The target was a thermonuclease family protein from Cyanophyceae: MKFKTLLNAAVLFIGLGLAAYSQLNKGSQSEQVTVVPQSAETREFERWQLKEGSIYDGDTLRVVRGDEELKIRFCGIDAPERDQEFGIESRDYLRSLVDMGNGELMIVPIEKDRYGRTVAEVYVPDRKTSAINLNLEMVRAGYAWHYAQYSDTCTMRDQLIAAEGMAKQEKAGIWTGNPQPPWEFRKANK

The starting design was a 65-residue minibinder: MSEYEKLKEEFKKYGVFVNGKKDNKFSVTITVPEGKIFRSFFVDFENKEELLEYMRNLLEEVKKQ

The two are predicted to dock like this:
């Protein structure tokens, strides 16, 4: 299966770094050494804490760091409105994802929108060199749409397309039915 | 099409996504489906040639799977 192969490749890549380090100390189990370039470094992440009680939908939240506070808009996705079908479920799913990381978030800012929100990629750190992408998770689980109209500046557009396709095929969340997208819901309820 | 863009397209055939984030640090995010989640790995390089060599080697490993 290609997914199993992809997982193995990712594990091998991390494991090659560990194996090379091991070999400096031992030198017994190395087979094919693919040396990770010395210049390959983990990216420094902007670490923030969720502002308690700030999640009311599936595509916005606030974060704090010292005296700084940012209103975050998830790049490239659009979650159901709070009063829309699946709105509460979408909110609750985002809350559960953030809770898995004990409220710690990595924010990669893309731009400021006209409302003063930081449009961003949002991650939960889960290992020293990796993270779970919450923009993709919301779409993959069927609790947000890929917002194609506004995803041109979002670097994960291809991943969002793939995640939405998987959600549709699995009939996850909003895809259990024939859902109205939030931009149409907003237009209809003006 | 640049070698970088060609390599990104090849990775997609295996469900792997490589994206540049910013300016001159030659930083990429590598995103892989891992069961029911997407996991991202963050890798920085000193220059373009180191990035490309890394991508070539990773793609060879991915193809072996």

At the starting site, the binder's third strand formed backbone hydrogen bonding with target Ala131. From that strand, binder Phe38 reached a helical patch of target Leu136, Arg140, Ala163 and Met166, while binder Phe42 lay among target residues including Phe45 and Tyr123. The binder's first strand met target Asp158 and Gln159. All structures and binding effects described here were computed, and none was measured experimentally.

## Methionine at position 65

Methionine in place of Gln65 left predicted binding unchanged. The binder's terminal glutamine had only grazed target Leu12, and methionine found no lasting partner. The starting design remained the baseline.

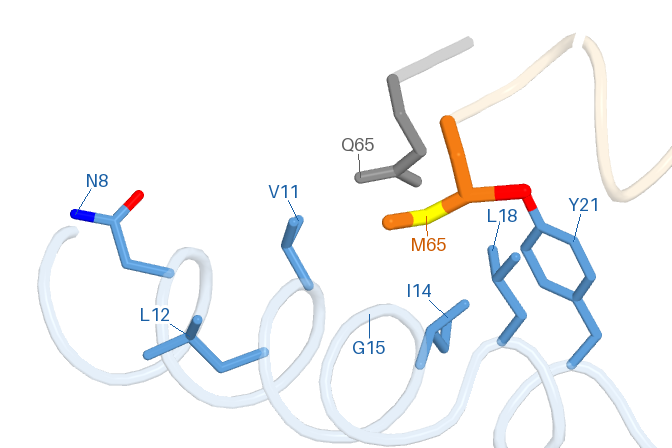
Methionine (orange) in place of Gln65 (gray), with target residues including Val11, Leu12 and Ile14 in blue. Only one of the repeated predictions is pictured each time, with dashes for its possible hydrogen bonds; the description keeps to bonds found in a majority of the models.

## Tyrosine at position 33

Tyrosine in place of Pro33, in the second strand, improved predicted binding. Proline had made only glancing contact with target Leu7, whereas tyrosine rested against target Arg140 and Met166. The binder shifted, and its Phe38 gained a backbone hydrogen bond with target Asn133. Both the added packing and the removal of proline, which suits strands poorly, may have helped. This variant became the baseline.

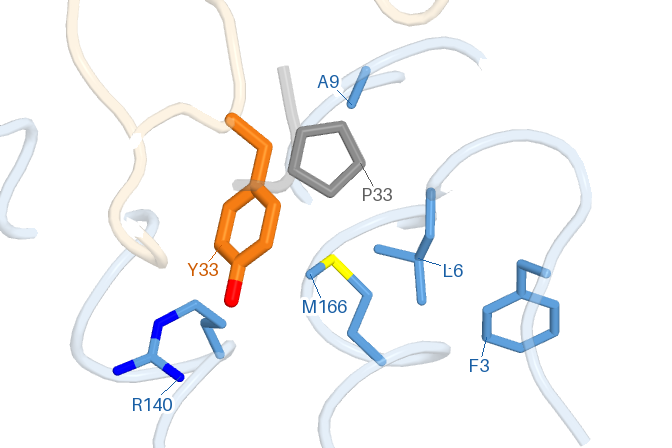
Tyrosine in place of Pro33, with target Arg140 and Met166.

## Leucine at position 42

With leucine in place of Phe42, predicted binding was reduced. The third-strand ring had touched target Phe45, Met106, Tyr123 and Ala131. Leucine kept only the first of these, adding packing and a backbone hydrogen bond with target Arg43. Those gains apparently could not replace the ring's broad coverage.

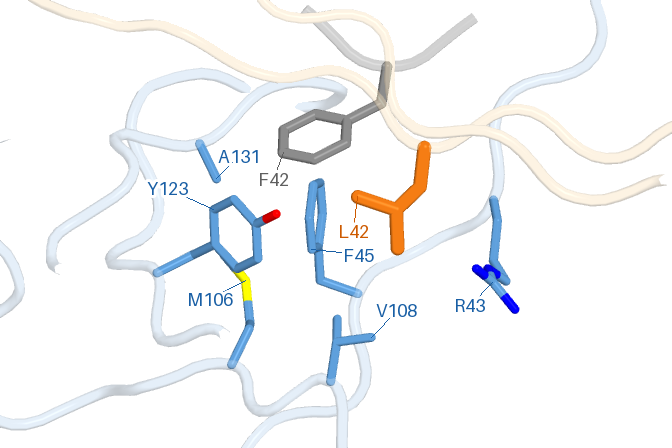
Leucine in place of Phe42, with target Arg43, Phe45, Met106 and Tyr123.

## Alanine at position 39

Alanine in place of Arg39 reduced predicted binding. This third-strand arginine had formed a salt bridge with target Asp126 and lain against target Arg127, while alanine scarcely reached target Ala131. The bridge and packing probably outweighed any repulsion between the arginines.

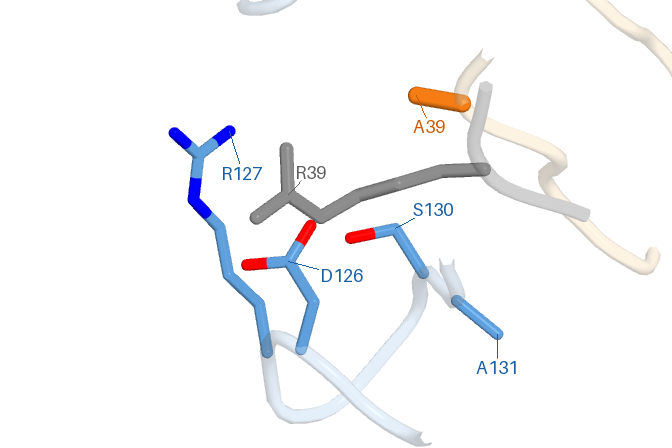
Alanine in place of Arg39, with target Asp126, Arg127 and Ala131.

## Methionine at position 21

The variant with methionine in place of Lys21 showed no appreciable change in predicted binding. The loop lysine had brushed target Arg43, and methionine settled against target Arg43 and Phe45. The extra contact brought no evident benefit, so the edit was not kept.

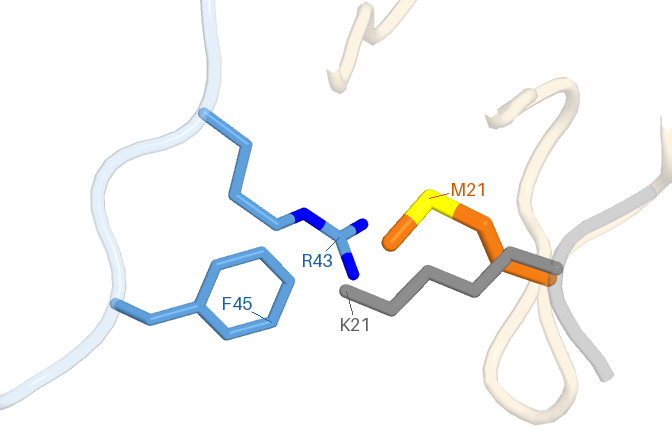
Methionine in place of Lys21, with target Arg43 and Phe45.

## Phenylalanine at position 37

With phenylalanine in place of Ile37, predicted binding improved. The larger third-strand side chain retained contact with target Ile132 and Glu137 and also reached target Met100, plausibly burying more nonpolar surface. The binder also moved, bringing its own Phe45 against target Leu6. This variant, which retained Tyr33, became the baseline.

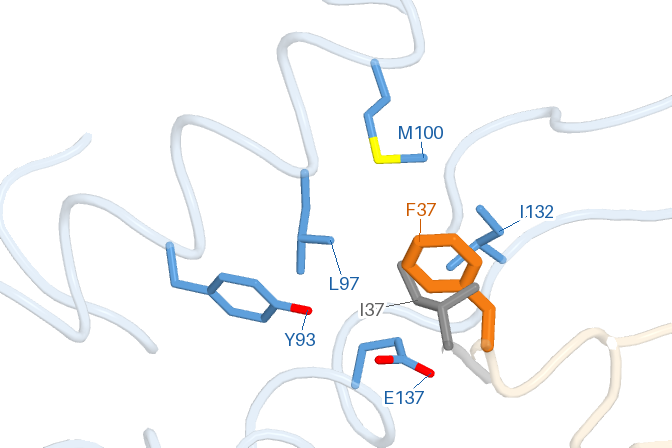
Phenylalanine in place of Ile37, with target Met100, Ile132 and Glu137.

## Tyrosine at position 41

Tyrosine in place of Phe41 made little difference to predicted binding. Both rings extended from the third strand to target Thr129 and Ser130, although tyrosine exchanged target Pro37 for target Phe13. Its hydroxyl added no hydrogen bond to the target, and the baseline stood.

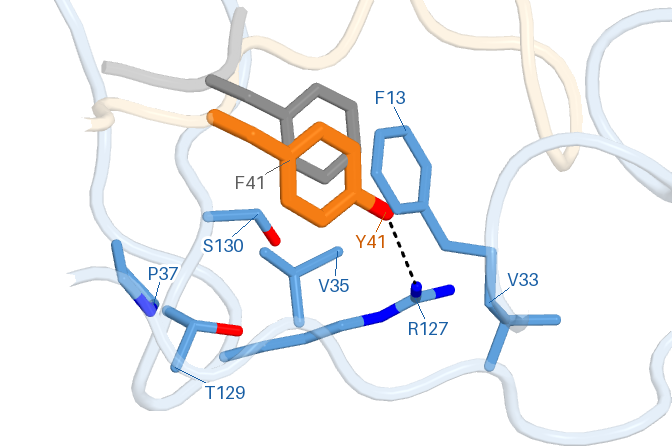
Tyrosine in place of Phe41, with target Phe13, Pro37, Thr129 and Ser130.

## Aspartate at position 40

With aspartate in place of Ser40, predicted binding was unchanged. Aspartate preserved the third strand's backbone bond to target Ala131 and added hydrogen bonds to target Tyr123 and Asn133. Elsewhere, the binder gained contacts with target Gln159 and Ala162 but lost packing against target Asp126. The cost of stripping water from a carboxylate may have offset the gains, and serine was retained.

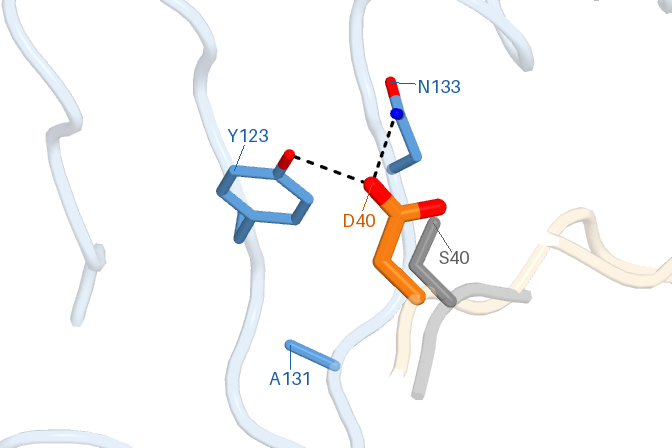
Aspartate in place of Ser40, with target Tyr123, Ala131 and Asn133.

## Isoleucine at position 28

Isoleucine in place of Val28 left predicted binding level with the baseline. Valine, in the second strand, had lacked a consistent target contact. Isoleucine formed a hydrogen bond to target Arg43, but through its backbone, so the larger side chain seemed to offer little.

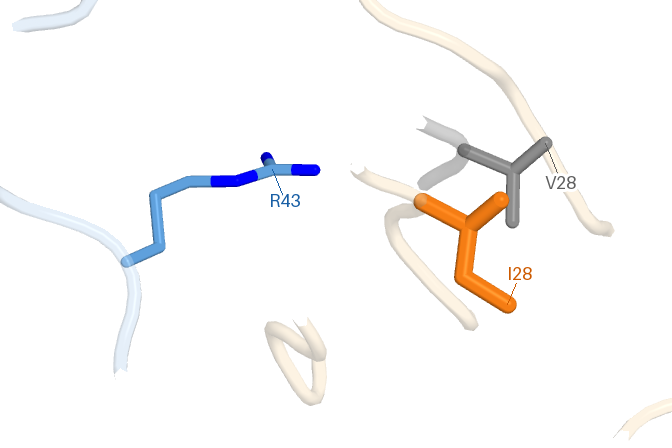
Isoleucine in place of Val28, with target Arg43.

## Glycine at position 36

Glycine in place of Lys36 had no clear effect on predicted binding. Either loop residue only skimmed target Glu137 and Arg140, suggesting that the side chain mattered little. New backbone hydrogen bonds from binder Phe42 and Asp44 brought no net advantage.

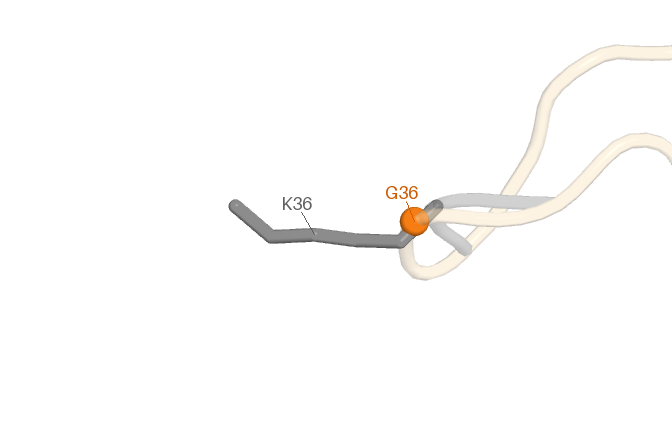
Glycine in place of Lys36, with no target residue near enough to draw.

## Leucine at position 43

With leucine in place of Val43, predicted binding held steady. The third-strand valine had rested on target Pro37, whereas leucine made only faint contact with target Glu41 and Arg43. Valine's contact therefore appeared dispensable.

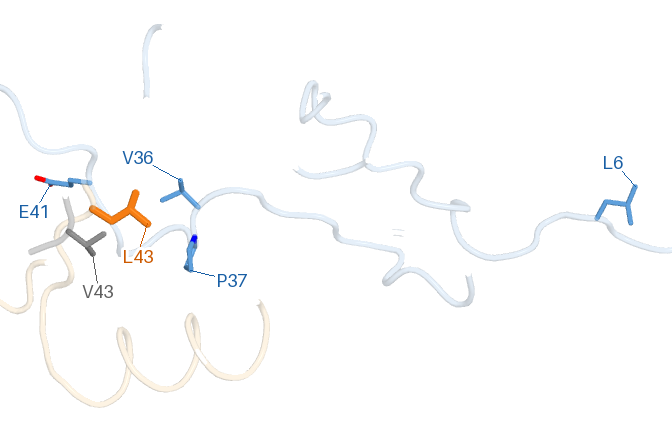
Leucine in place of Val43, with target Pro37 and Glu41.

## Glutamate at position 38

Glutamate in place of Phe38 reduced predicted binding. The backbone still bonded to target Asn133 and Glu137, and the side chain still met target Leu136 and Arg140, but target Ala163 and Met166 were no longer reached. A carboxylate was probably a poor substitute for a ring on this largely nonpolar patch, and it formed no salt bridge with target Arg140. Binder Thr31 also lost its packing against target Gln159.

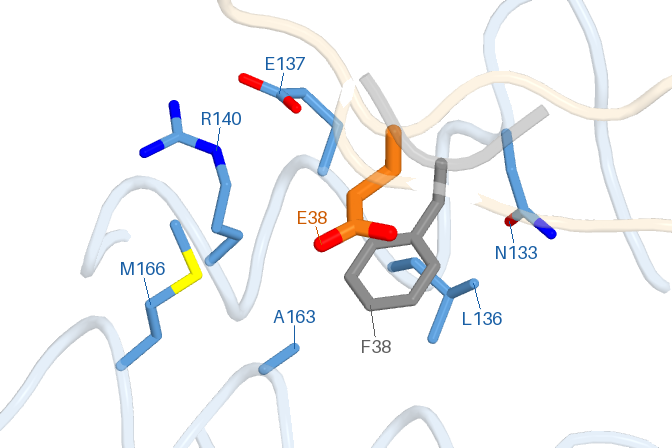
Glutamate in place of Phe38, with target Leu136, Arg140, Ala163 and Met166.

## Lysine at position 41

Lysine in place of Phe41 left predicted binding unchanged. Of the ring's target partners, Pro37, Thr129 and Ser130, lysine kept only Thr129. Together with the tyrosine variant, this suggested a tolerant position.

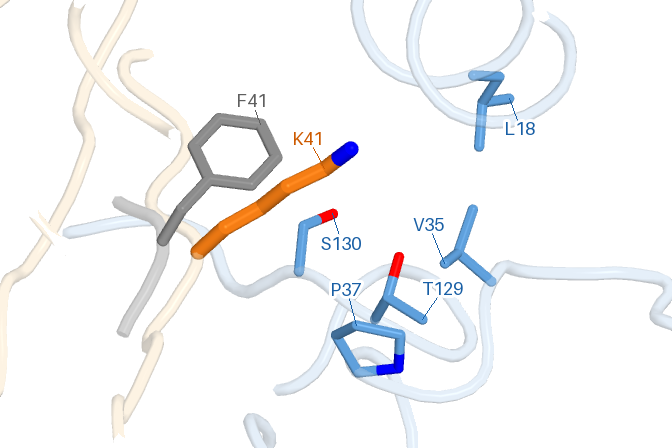
Lysine in place of Phe41, with target Pro37, Thr129 and Ser130.

## Leucine at position 42, alongside Phe37

When leucine in place of Phe42 was tried on the baseline containing Phe37, predicted binding was again reduced. Leucine kept target Phe45 and engaged target Arg43 but lost target Tyr123. Gains elsewhere, including a salt bridge from binder Lys21 to target Glu121, did not compensate. Both leucine variants thus pointed to the value of aromatic packing against target Tyr123.

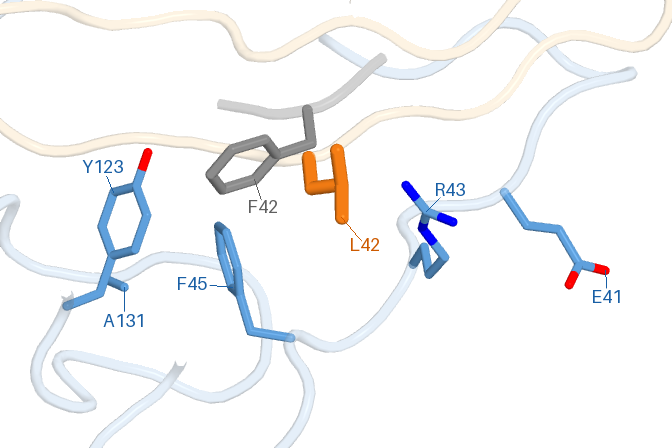
Leucine in place of Phe42, with target Arg43, Phe45 and Tyr123.

## Glutamate at position 44

The variant with glutamate in place of Asp44 roughly matched the baseline in predicted binding. Either acid formed a salt bridge from the third strand to target Arg43, and the longer side chain's added packing on that arginine apparently counted for little.

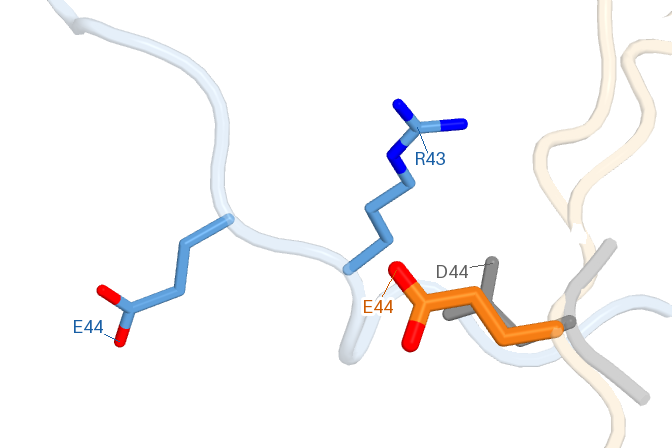
Glutamate in place of Asp44, with target Arg43 and Glu44.

## Asparagine at position 65

With asparagine in place of Gln65, predicted binding stayed about the same. Glutamine had lightly touched target Gln32 in this baseline, and asparagine had no stable partner. As with methionine, the terminus seemed peripheral.

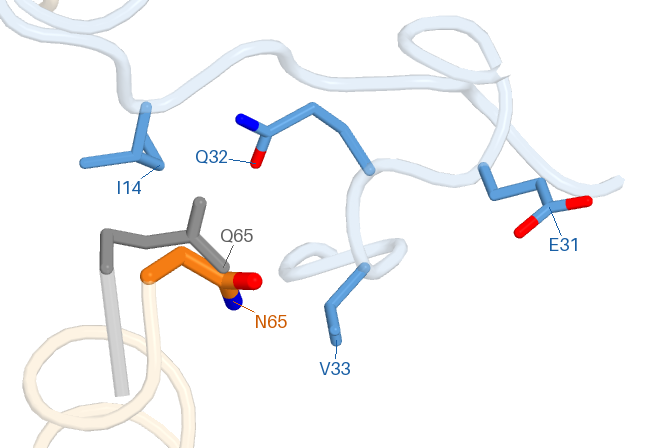
Asparagine in place of Gln65, with target Ile14 and Gln32.

## Histidine at position 17

Histidine in place of Phe17 reduced predicted binding. The first-strand phenylalanine had spanned target Asp158 and Gln159, but histidine met only the latter. Even polar residues offer carbon surfaces for packing, and the smaller, more polar ring probably covered these less well.

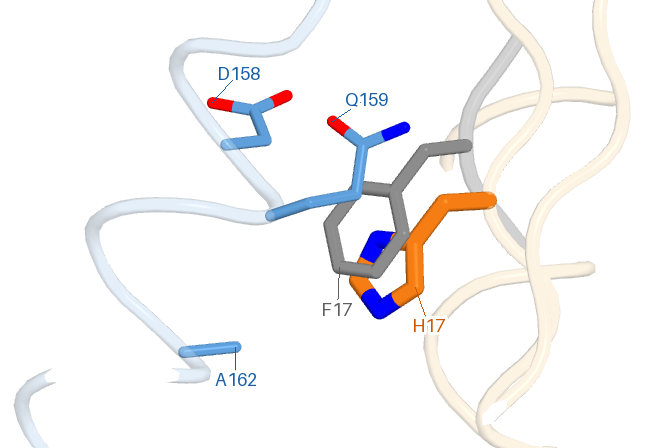
Histidine in place of Phe17, with target Asp158, Gln159 and Ala162.

## Phenylalanine at position 33

Phenylalanine in place of Tyr33 left predicted binding unchanged. Both rings lay against target Arg140 and Met166, implying that the hydroxyl was unnecessary. Tyrosine stayed in the baseline.

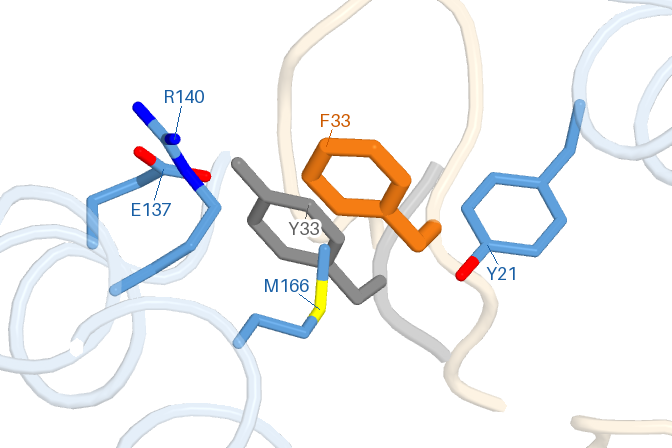
Phenylalanine in place of Tyr33, with target Arg140 and Met166.

## The resulting design

The best design carried tyrosine in place of Pro33 and phenylalanine in place of Ile37. Its predicted binding was greatly improved over the start, and its interface was modelled with confidence.

Its sequence was: MSEYEKLKEEFKKYGVFVNGKKDNKFSVTITVYEGKFFRSFFVDFENKEELLEYMRNLLEEVKKQ

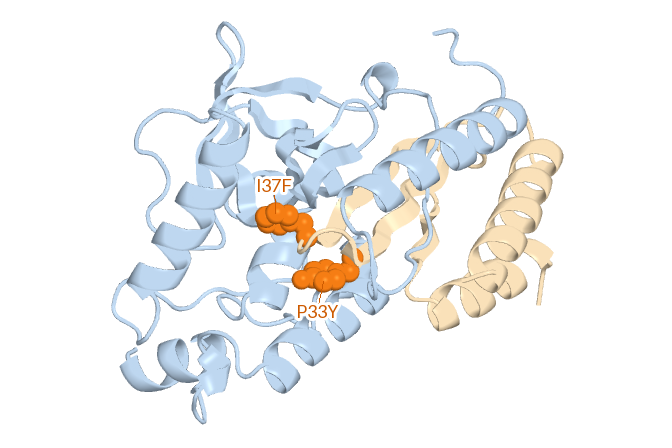
The final complex, with the target pale blue, the binder pale orange and the edited side chains, Tyr33 and Phe37, as orange spheres.

The predictions favored a binder strand hydrogen-bonded to the backbone of target Ala131 and Asn133, supported by aromatic side chains. Binder position 37 did better with a ring reaching target Met100, and position 33 accepted tyrosine or phenylalanine against target Arg140 and Met166. Phenylalanine was preferred at position 38 on the helical patch, at 42 against target Phe45 and Tyr123, and at 17 over target Asp158 and Gln159. Arginine was favored at position 39, opposite target Asp126.

Binder positions 21, 28, 36, 40, 41, 43, 44 and 65 tolerated the edits tried, and added contacts there brought no clear gain. Nearly every edit shifted the binder, so distant contacts deserved caution: the one between binder Phe45 and target Leu6 vanished in several variants without a predicted penalty. The choices the predictions disfavored were proline at 33, alanine at 39, and smaller or more polar replacements for the rings at 17, 38 and 42.